Tuning a helical minibinder against a bacterial transposase

The starting design is a minibinder of 91 residues and four helices, which rests its third and fourth helices against the strands and loops of a bacterial transposase.

Target sequence: MPITYPGHYEVRRVSRNGGIRWGSCWVNVSHVLAELDVGFEEIDDGLWEVYFGPVWLGRLHETTGRIIDHLGRAARRKGGNHKGKVLPIS

Starting binder sequence: QSEIDRILDEAEYILDNDPNGFEKVYEIIYRVLELAPSSREVYERAIRWVRRMIRRAQKGELSEEEKEQLKKAMLALLLNLLEDLEAEANQ

Every structure here, and every gain or loss in binding, is a computed prediction that has not been checked by experiment.

On the binder's third helix, Val42, Tyr43, Ala46 and Trp49 cover a patch formed by target Ile3, Pro54, Val55, Trp56 and His70. The fourth helix meets the target's N-terminus through Glu65, Glu66 and Gln69, then crosses the hydrophobic target residues Val32, Leu33, Leu36 and Phe52. Farther along, binder Glu83 and Asp84 form salt bridges with target Arg76 and Arg73. All edits are to the binder, and each mutant is built from and compared with the baseline, the best design so far.

What does Tyr43Ala + Leu79Trp + Asp84Gln do?

Prediction: The mutant ranks worse. Binder Trp79 keeps target Val32 and adds Ser30, but binder Ala43 no longer reaches target His70. Binder Gln84 avoids the like charge of target Asp69 while giving up the salt bridge to Arg73 and the hydrogen bond to His70. The losses may outweigh the gains, though no single edit can be blamed.

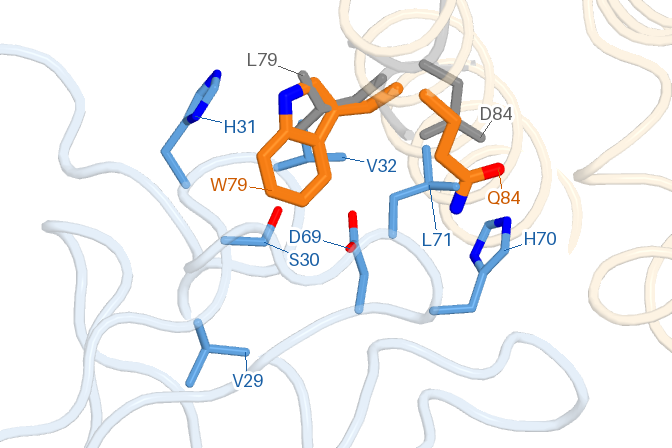
Asp84Gln and Leu79Trp near target Ser30, Val32, His70 and Leu71, with old side chains gray, new ones orange and target residues blue. In every panel, a dashed line is a polar contact in that particular model; the description keeps to bonds found in a majority of the models.

How does Asn20Lys, in a binder loop, fare?

Prediction: It ranks about the same, and the baseline stays. Neither side chain makes lasting contact with the target, so the added charge apparently has nothing there to act on.

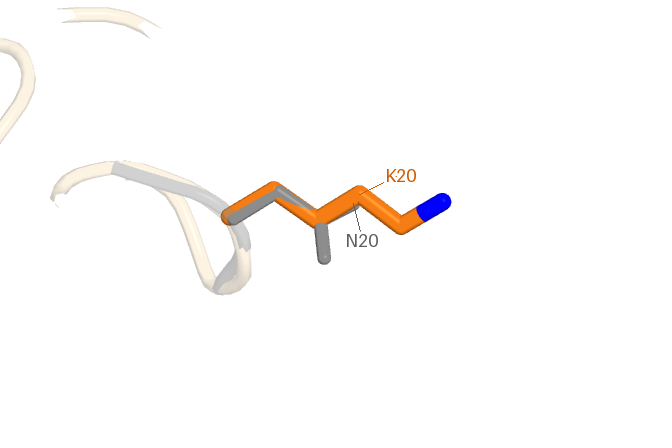
Asn20Lys, with no target residue near enough to draw.

What about Gln1Trp + Val42Gln?

Prediction: This pair ranks worse. Binder position 1 has no stable partner before or after, and Gln42 lies against target Trp56 and His70 as valine did. A polar amide may suit those rings less well than a compact hydrophobic group, but the new tryptophan could also contribute.

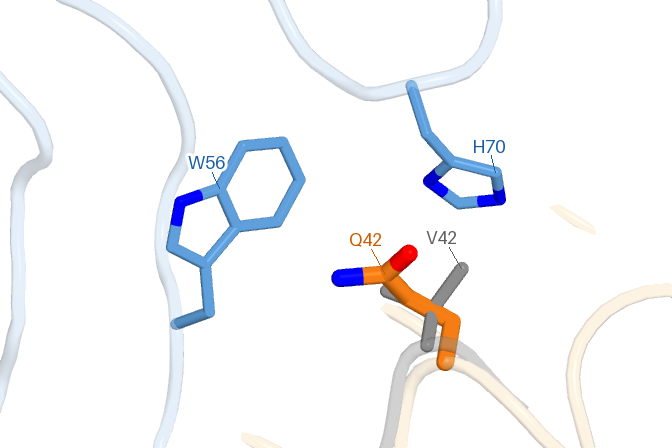
Val42Gln beside target Trp56 and His70.

What happens with Tyr43Val?

Prediction: The ranking is essentially unchanged, and the edit is not kept. Valine loses the tyrosine's contact with target His70. Binder Asp84 also loses its hydrogen bond to that histidine, and binder Glu83 its salt bridge to target Arg76, which suggests that these interactions are dispensable here.

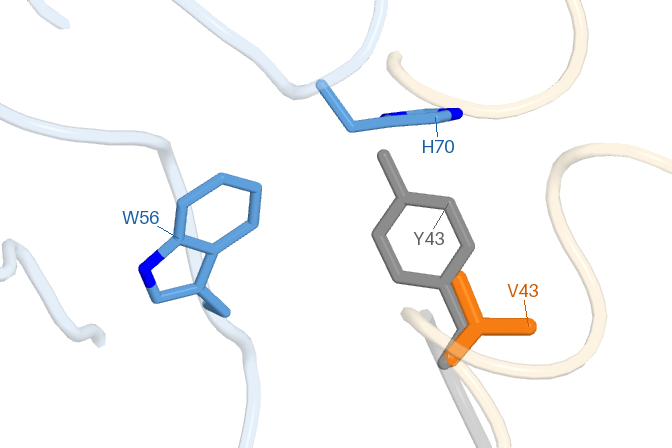
Tyr43Val with target Trp56 and His70.

How does the fourth helix respond to Ala73Tyr + Asn80Thr?

Prediction: The mutant ranks far worse and cannot be placed reliably on the target. In the baseline, binder Ala73 sits against target Phe52, while binder Asn80 only grazes the target around Trp56. A tyrosine ring may not fit where a methyl group did, although the two edits are not tested apart.

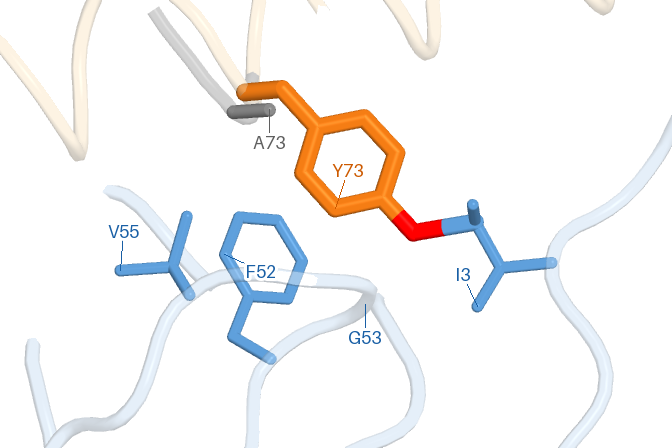
Ala73Tyr among target Ile3, Phe52, Gly53 and Val55.

What does Ala46Val do on the third helix?

Prediction: It ranks far worse. The original alanine rests on target Val55, and with valine no convincing bound arrangement emerges. The helix probably lies too close to this strand to admit a branched side chain, even a hydrophobic one.

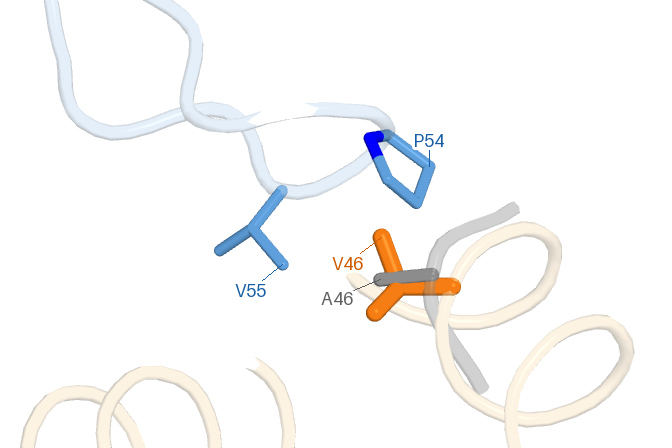
Ala46Val next to target Pro54 and Val55.

And Ala46Glu at the same position?

Prediction: Glutamate also ranks far worse, again with no dependable placement. It would bring both bulk and charge against the nonpolar target Val55. Since uncharged valine is also poorly tolerated, size is the simplest shared explanation.

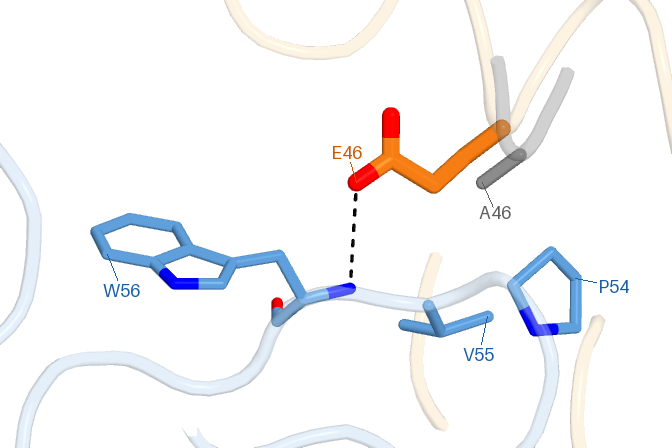
Ala46Glu with target Pro54, Val55 and Trp56.

What comes of Glu68Arg + Gln69Glu?

Prediction: The pair ranks better and becomes the baseline. Like the glutamine before it, binder Glu69 lies against target Pro2 and Ile3 and hydrogen bonds to the Ile3 backbone. Binder position 68 has no regular target partner in either form, so these contacts do not explain the gain. Rearranged charges might stabilize the fourth helix, but neither edit can take the credit alone.

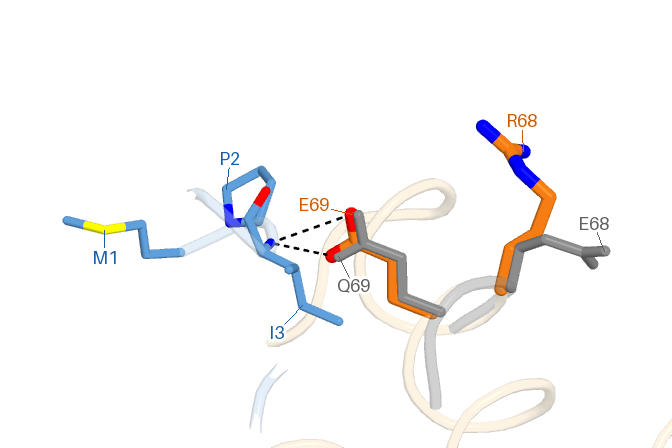
Gln69Glu and Glu68Arg near target Met1, Pro2 and Ile3.

Where does Glu66Leu + Glu69Leu land?

Prediction: It ranks far worse. Binder Leu66 still touches target Met1 but loses the hydrogen bond to its backbone. Binder Leu69 loses the bond to target Ile3 and merely brushes the surface. Contacts from binder Arg45 to target Pro54 and binder Glu65 to target Pro2 also disappear. The target's N-terminal backbone seems to need polar partners, a role that leucine side chains cannot fill.

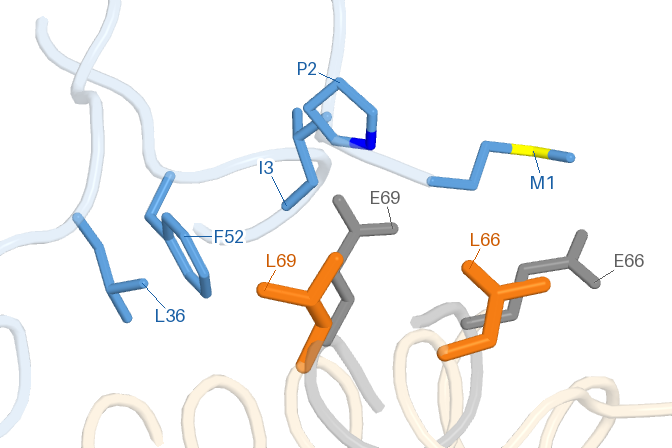
Glu69Leu and Glu66Leu with target Met1, Pro2, Ile3, Leu36 and Phe52.

What is the effect of Leu35Met + Ile54Thr + Ala89Leu?

Prediction: Together they rank worse. None of these positions, on the second, third and fourth helices, holds on to the target before or after, yet binder Arg45 loses target Pro54 and binder Asp84 loses target Leu71. An indirect change in how the helices pack is possible, but the cause is unclear.

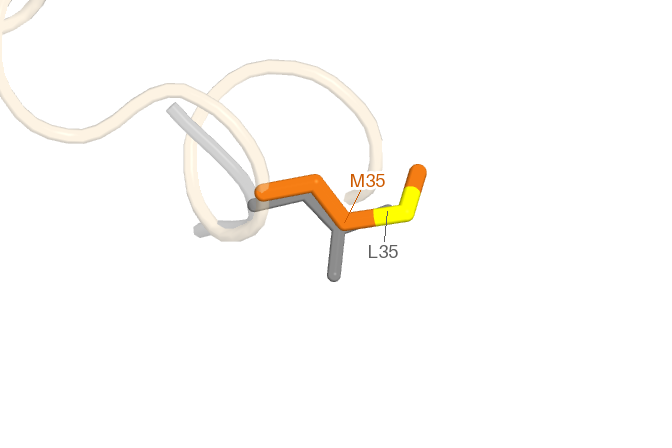
Leu35Met, with no target residue within drawing range.

How about Val42Met + Glu83Asp?

Prediction: This mutant ranks worse. Binder Met42 still meets target Trp56 and His70, and binder Asp83 retains the backbone hydrogen bond with target Arg73. Elsewhere, binder Arg45 and Asp84 again let go of target Pro54 and Leu71. The altered side chain lengths may shift how the binder sits.

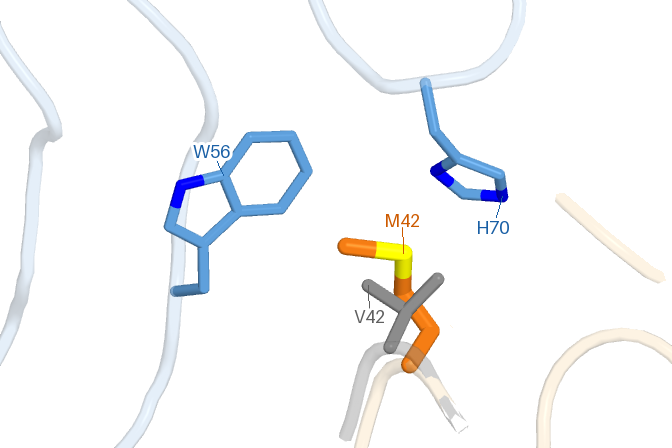
Val42Met against target Trp56 and His70.

What does Tyr30Glu + Leu35Met + Ala89Leu bring?

Prediction: It ranks better, and all three edits enter the baseline. The contacts offer no reason: none of the edited positions engages the target consistently, and binder Asp84 loses target Leu71. Leu35Met + Ala89Leu ranks worse alongside Ile54Thr, so the difference could come from adding Glu30, keeping Ile54, or both.

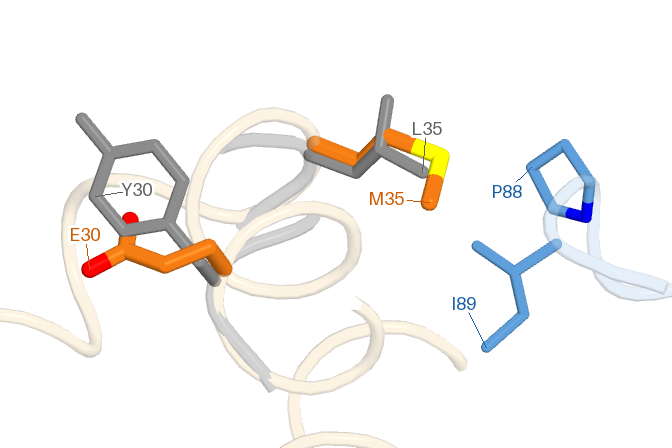
Leu35Met and Tyr30Glu with target Pro88 and Ile89, the old binder superimposed on the new pose.

What follows from Asp5Glu + Trp49Ile?

Prediction: The result ranks far worse, with no trustworthy model of the complex. In the baseline, binder Trp49 spans target Ile3 and Pro54, while binder Asp5 touches target Lys78 and hydrogen bonds to the backbone of target Gly79. Isoleucine probably cannot cover what the broad indole ring does, though lengthening the aspartate may matter too.

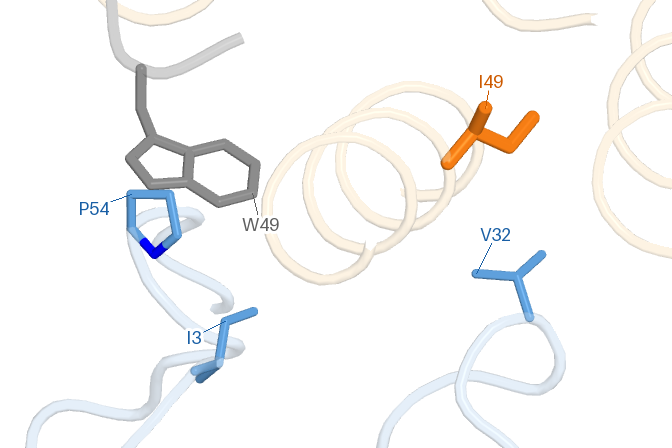
Trp49Ile with target Ile3, Val32 and Pro54, the mutant superimposed on the earlier design's pose.

How does Lys72Met + Leu89Val compare?

Prediction: It ranks worse than the baseline. Binder Met72 lies on target Leu36 and Phe52 just as lysine did, and binder position 89 remains without a firm partner. Lysine may be useful because its carbon chain can pack while its charged tip faces water, but the contacts do not settle which edit is responsible.

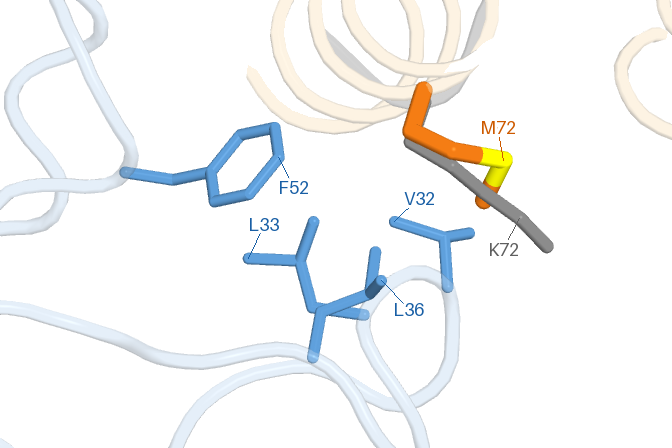
Lys72Met among target Val32, Leu33, Leu36 and Phe52.

What if Glu69Gln + Leu89Ala restores two starting residues?

Prediction: The reversal ranks worse. Binder Gln69 keeps the packing with target Pro2 and Ile3 and the backbone hydrogen bond, and neither residue at binder position 89 settles on the target. At least one of Glu69 and Leu89 therefore seems useful to the binder, for reasons the contacts do not reveal.

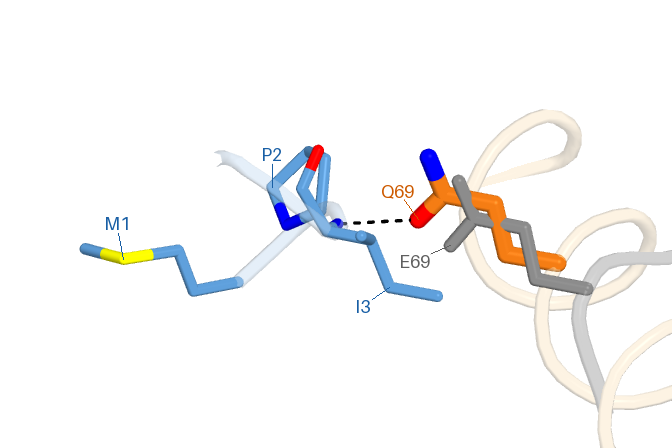
Glu69Gln beside target Met1, Pro2 and Ile3.

How does Val32Tyr + Ala46Thr turn out?

Prediction: The mutant ranks far worse, and its position on the target becomes uncertain. In the baseline, binder Val32 on the second helix has no lasting target contact, whereas binder Ala46 rests on target Val55. Threonine is branched and close to valine in size, so the result fits the idea that position 46 has little spare room. The bulky tyrosine could also disturb the binder's own fold.

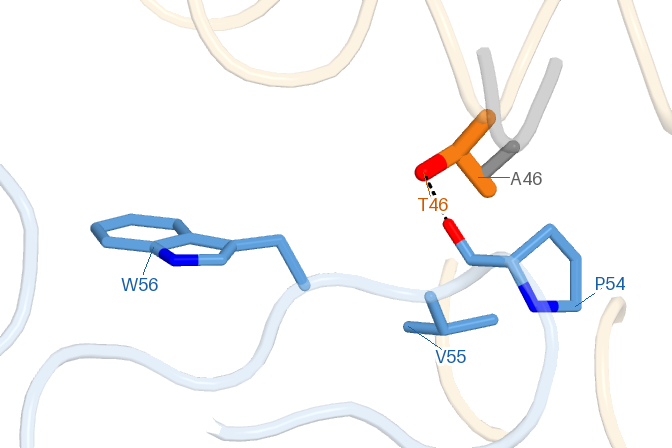
Ala46Thr with target Pro54, Val55 and Trp56.

What does Asp9Asn do on the first helix?

Prediction: Asparagine ranks worse. The aspartate has only a glancing contact with target Lys78, and its replacement has no persistent one. Because the edit keeps nearly the same shape while removing a negative charge, weaker predicted attraction to that lysine is a plausible cause.

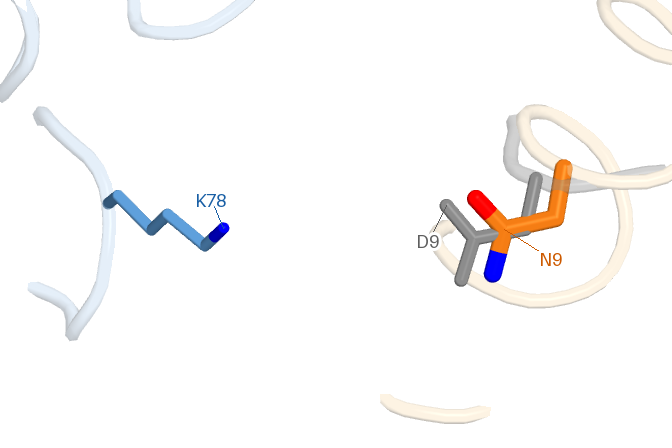
Asp9Asn and target Lys78.

What happens with Ala36Val, in the loop after the binder's second helix?

Prediction: It ranks better and becomes the baseline. Neither alanine nor valine stays in touch with the target, but new contacts appear elsewhere: binder Gln1 hydrogen bonds to target Arg76, and binder Glu86 forms a salt bridge with the same arginine. The larger side chain may adjust how the helices sit together and so bring both ends of the binder toward that residue.

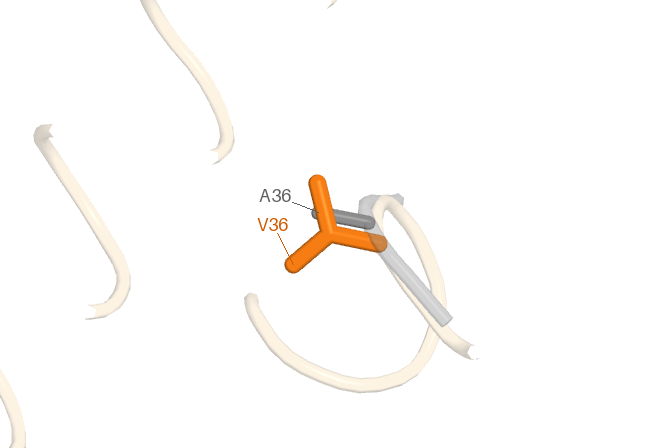
Ala36Val, with no target residue close enough to show.

This last baseline is the best design overall and ranks far better than the start, with a confidently predicted interface. It carries Tyr30Glu + Leu35Met + Ala36Val + Glu68Arg + Gln69Glu + Ala89Leu.

Final binder sequence: QSEIDRILDEAEYILDNDPNGFEKVYEIIERVLEMVPSSREVYERAIRWVRRMIRRAQKGELSEEEKRELKKAMLALLLNLLEDLEAELNQ

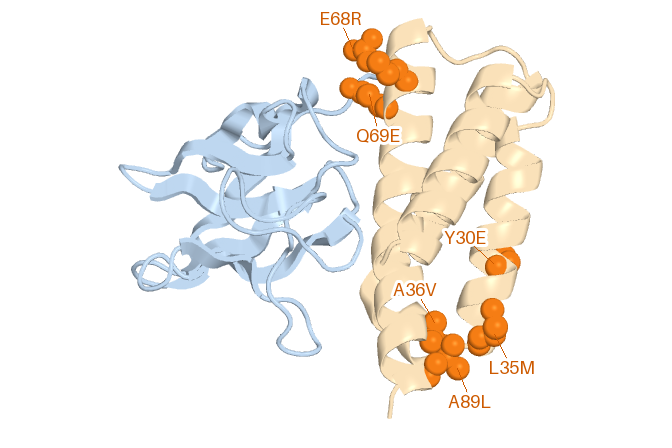
The whole final complex, with the target pale blue, the binder pale orange and the side chains that differ from the start as orange spheres.

Against this target, the predictions favor a binder whose helices lie close to the strand residues Phe52 and Val55. The clearest preference is for alanine at binder position 46, where every larger replacement tried ranks far worse. They also favor keeping a small Ala73 on target Phe52, a broad aromatic Trp49 across target Ile3 and Pro54, a compact Val42 on target Trp56 and His70, and Lys72 along target Leu36 and Phe52, although the evidence for these comes from combined edits.

Around that hydrophobic center, the predictions favor polar and acidic side chains. Binder Glu66 and Glu69 hydrogen bond to the target's N-terminal backbone, and replacing both with leucine is best avoided. Binder Glu83, Asp84 and Glu86 pair with target Arg73 and Arg76, though not every one of those salt bridges appears essential, and binder Asp9 does better than its neutral counterpart near target Lys78. Of the retained edits, only Gln69Glu is in regular contact with the target, so the predictions favor refining the surrounding scaffold while preserving the backbone hydrogen bonds and keeping extra bulk away from binder positions 46 and 73.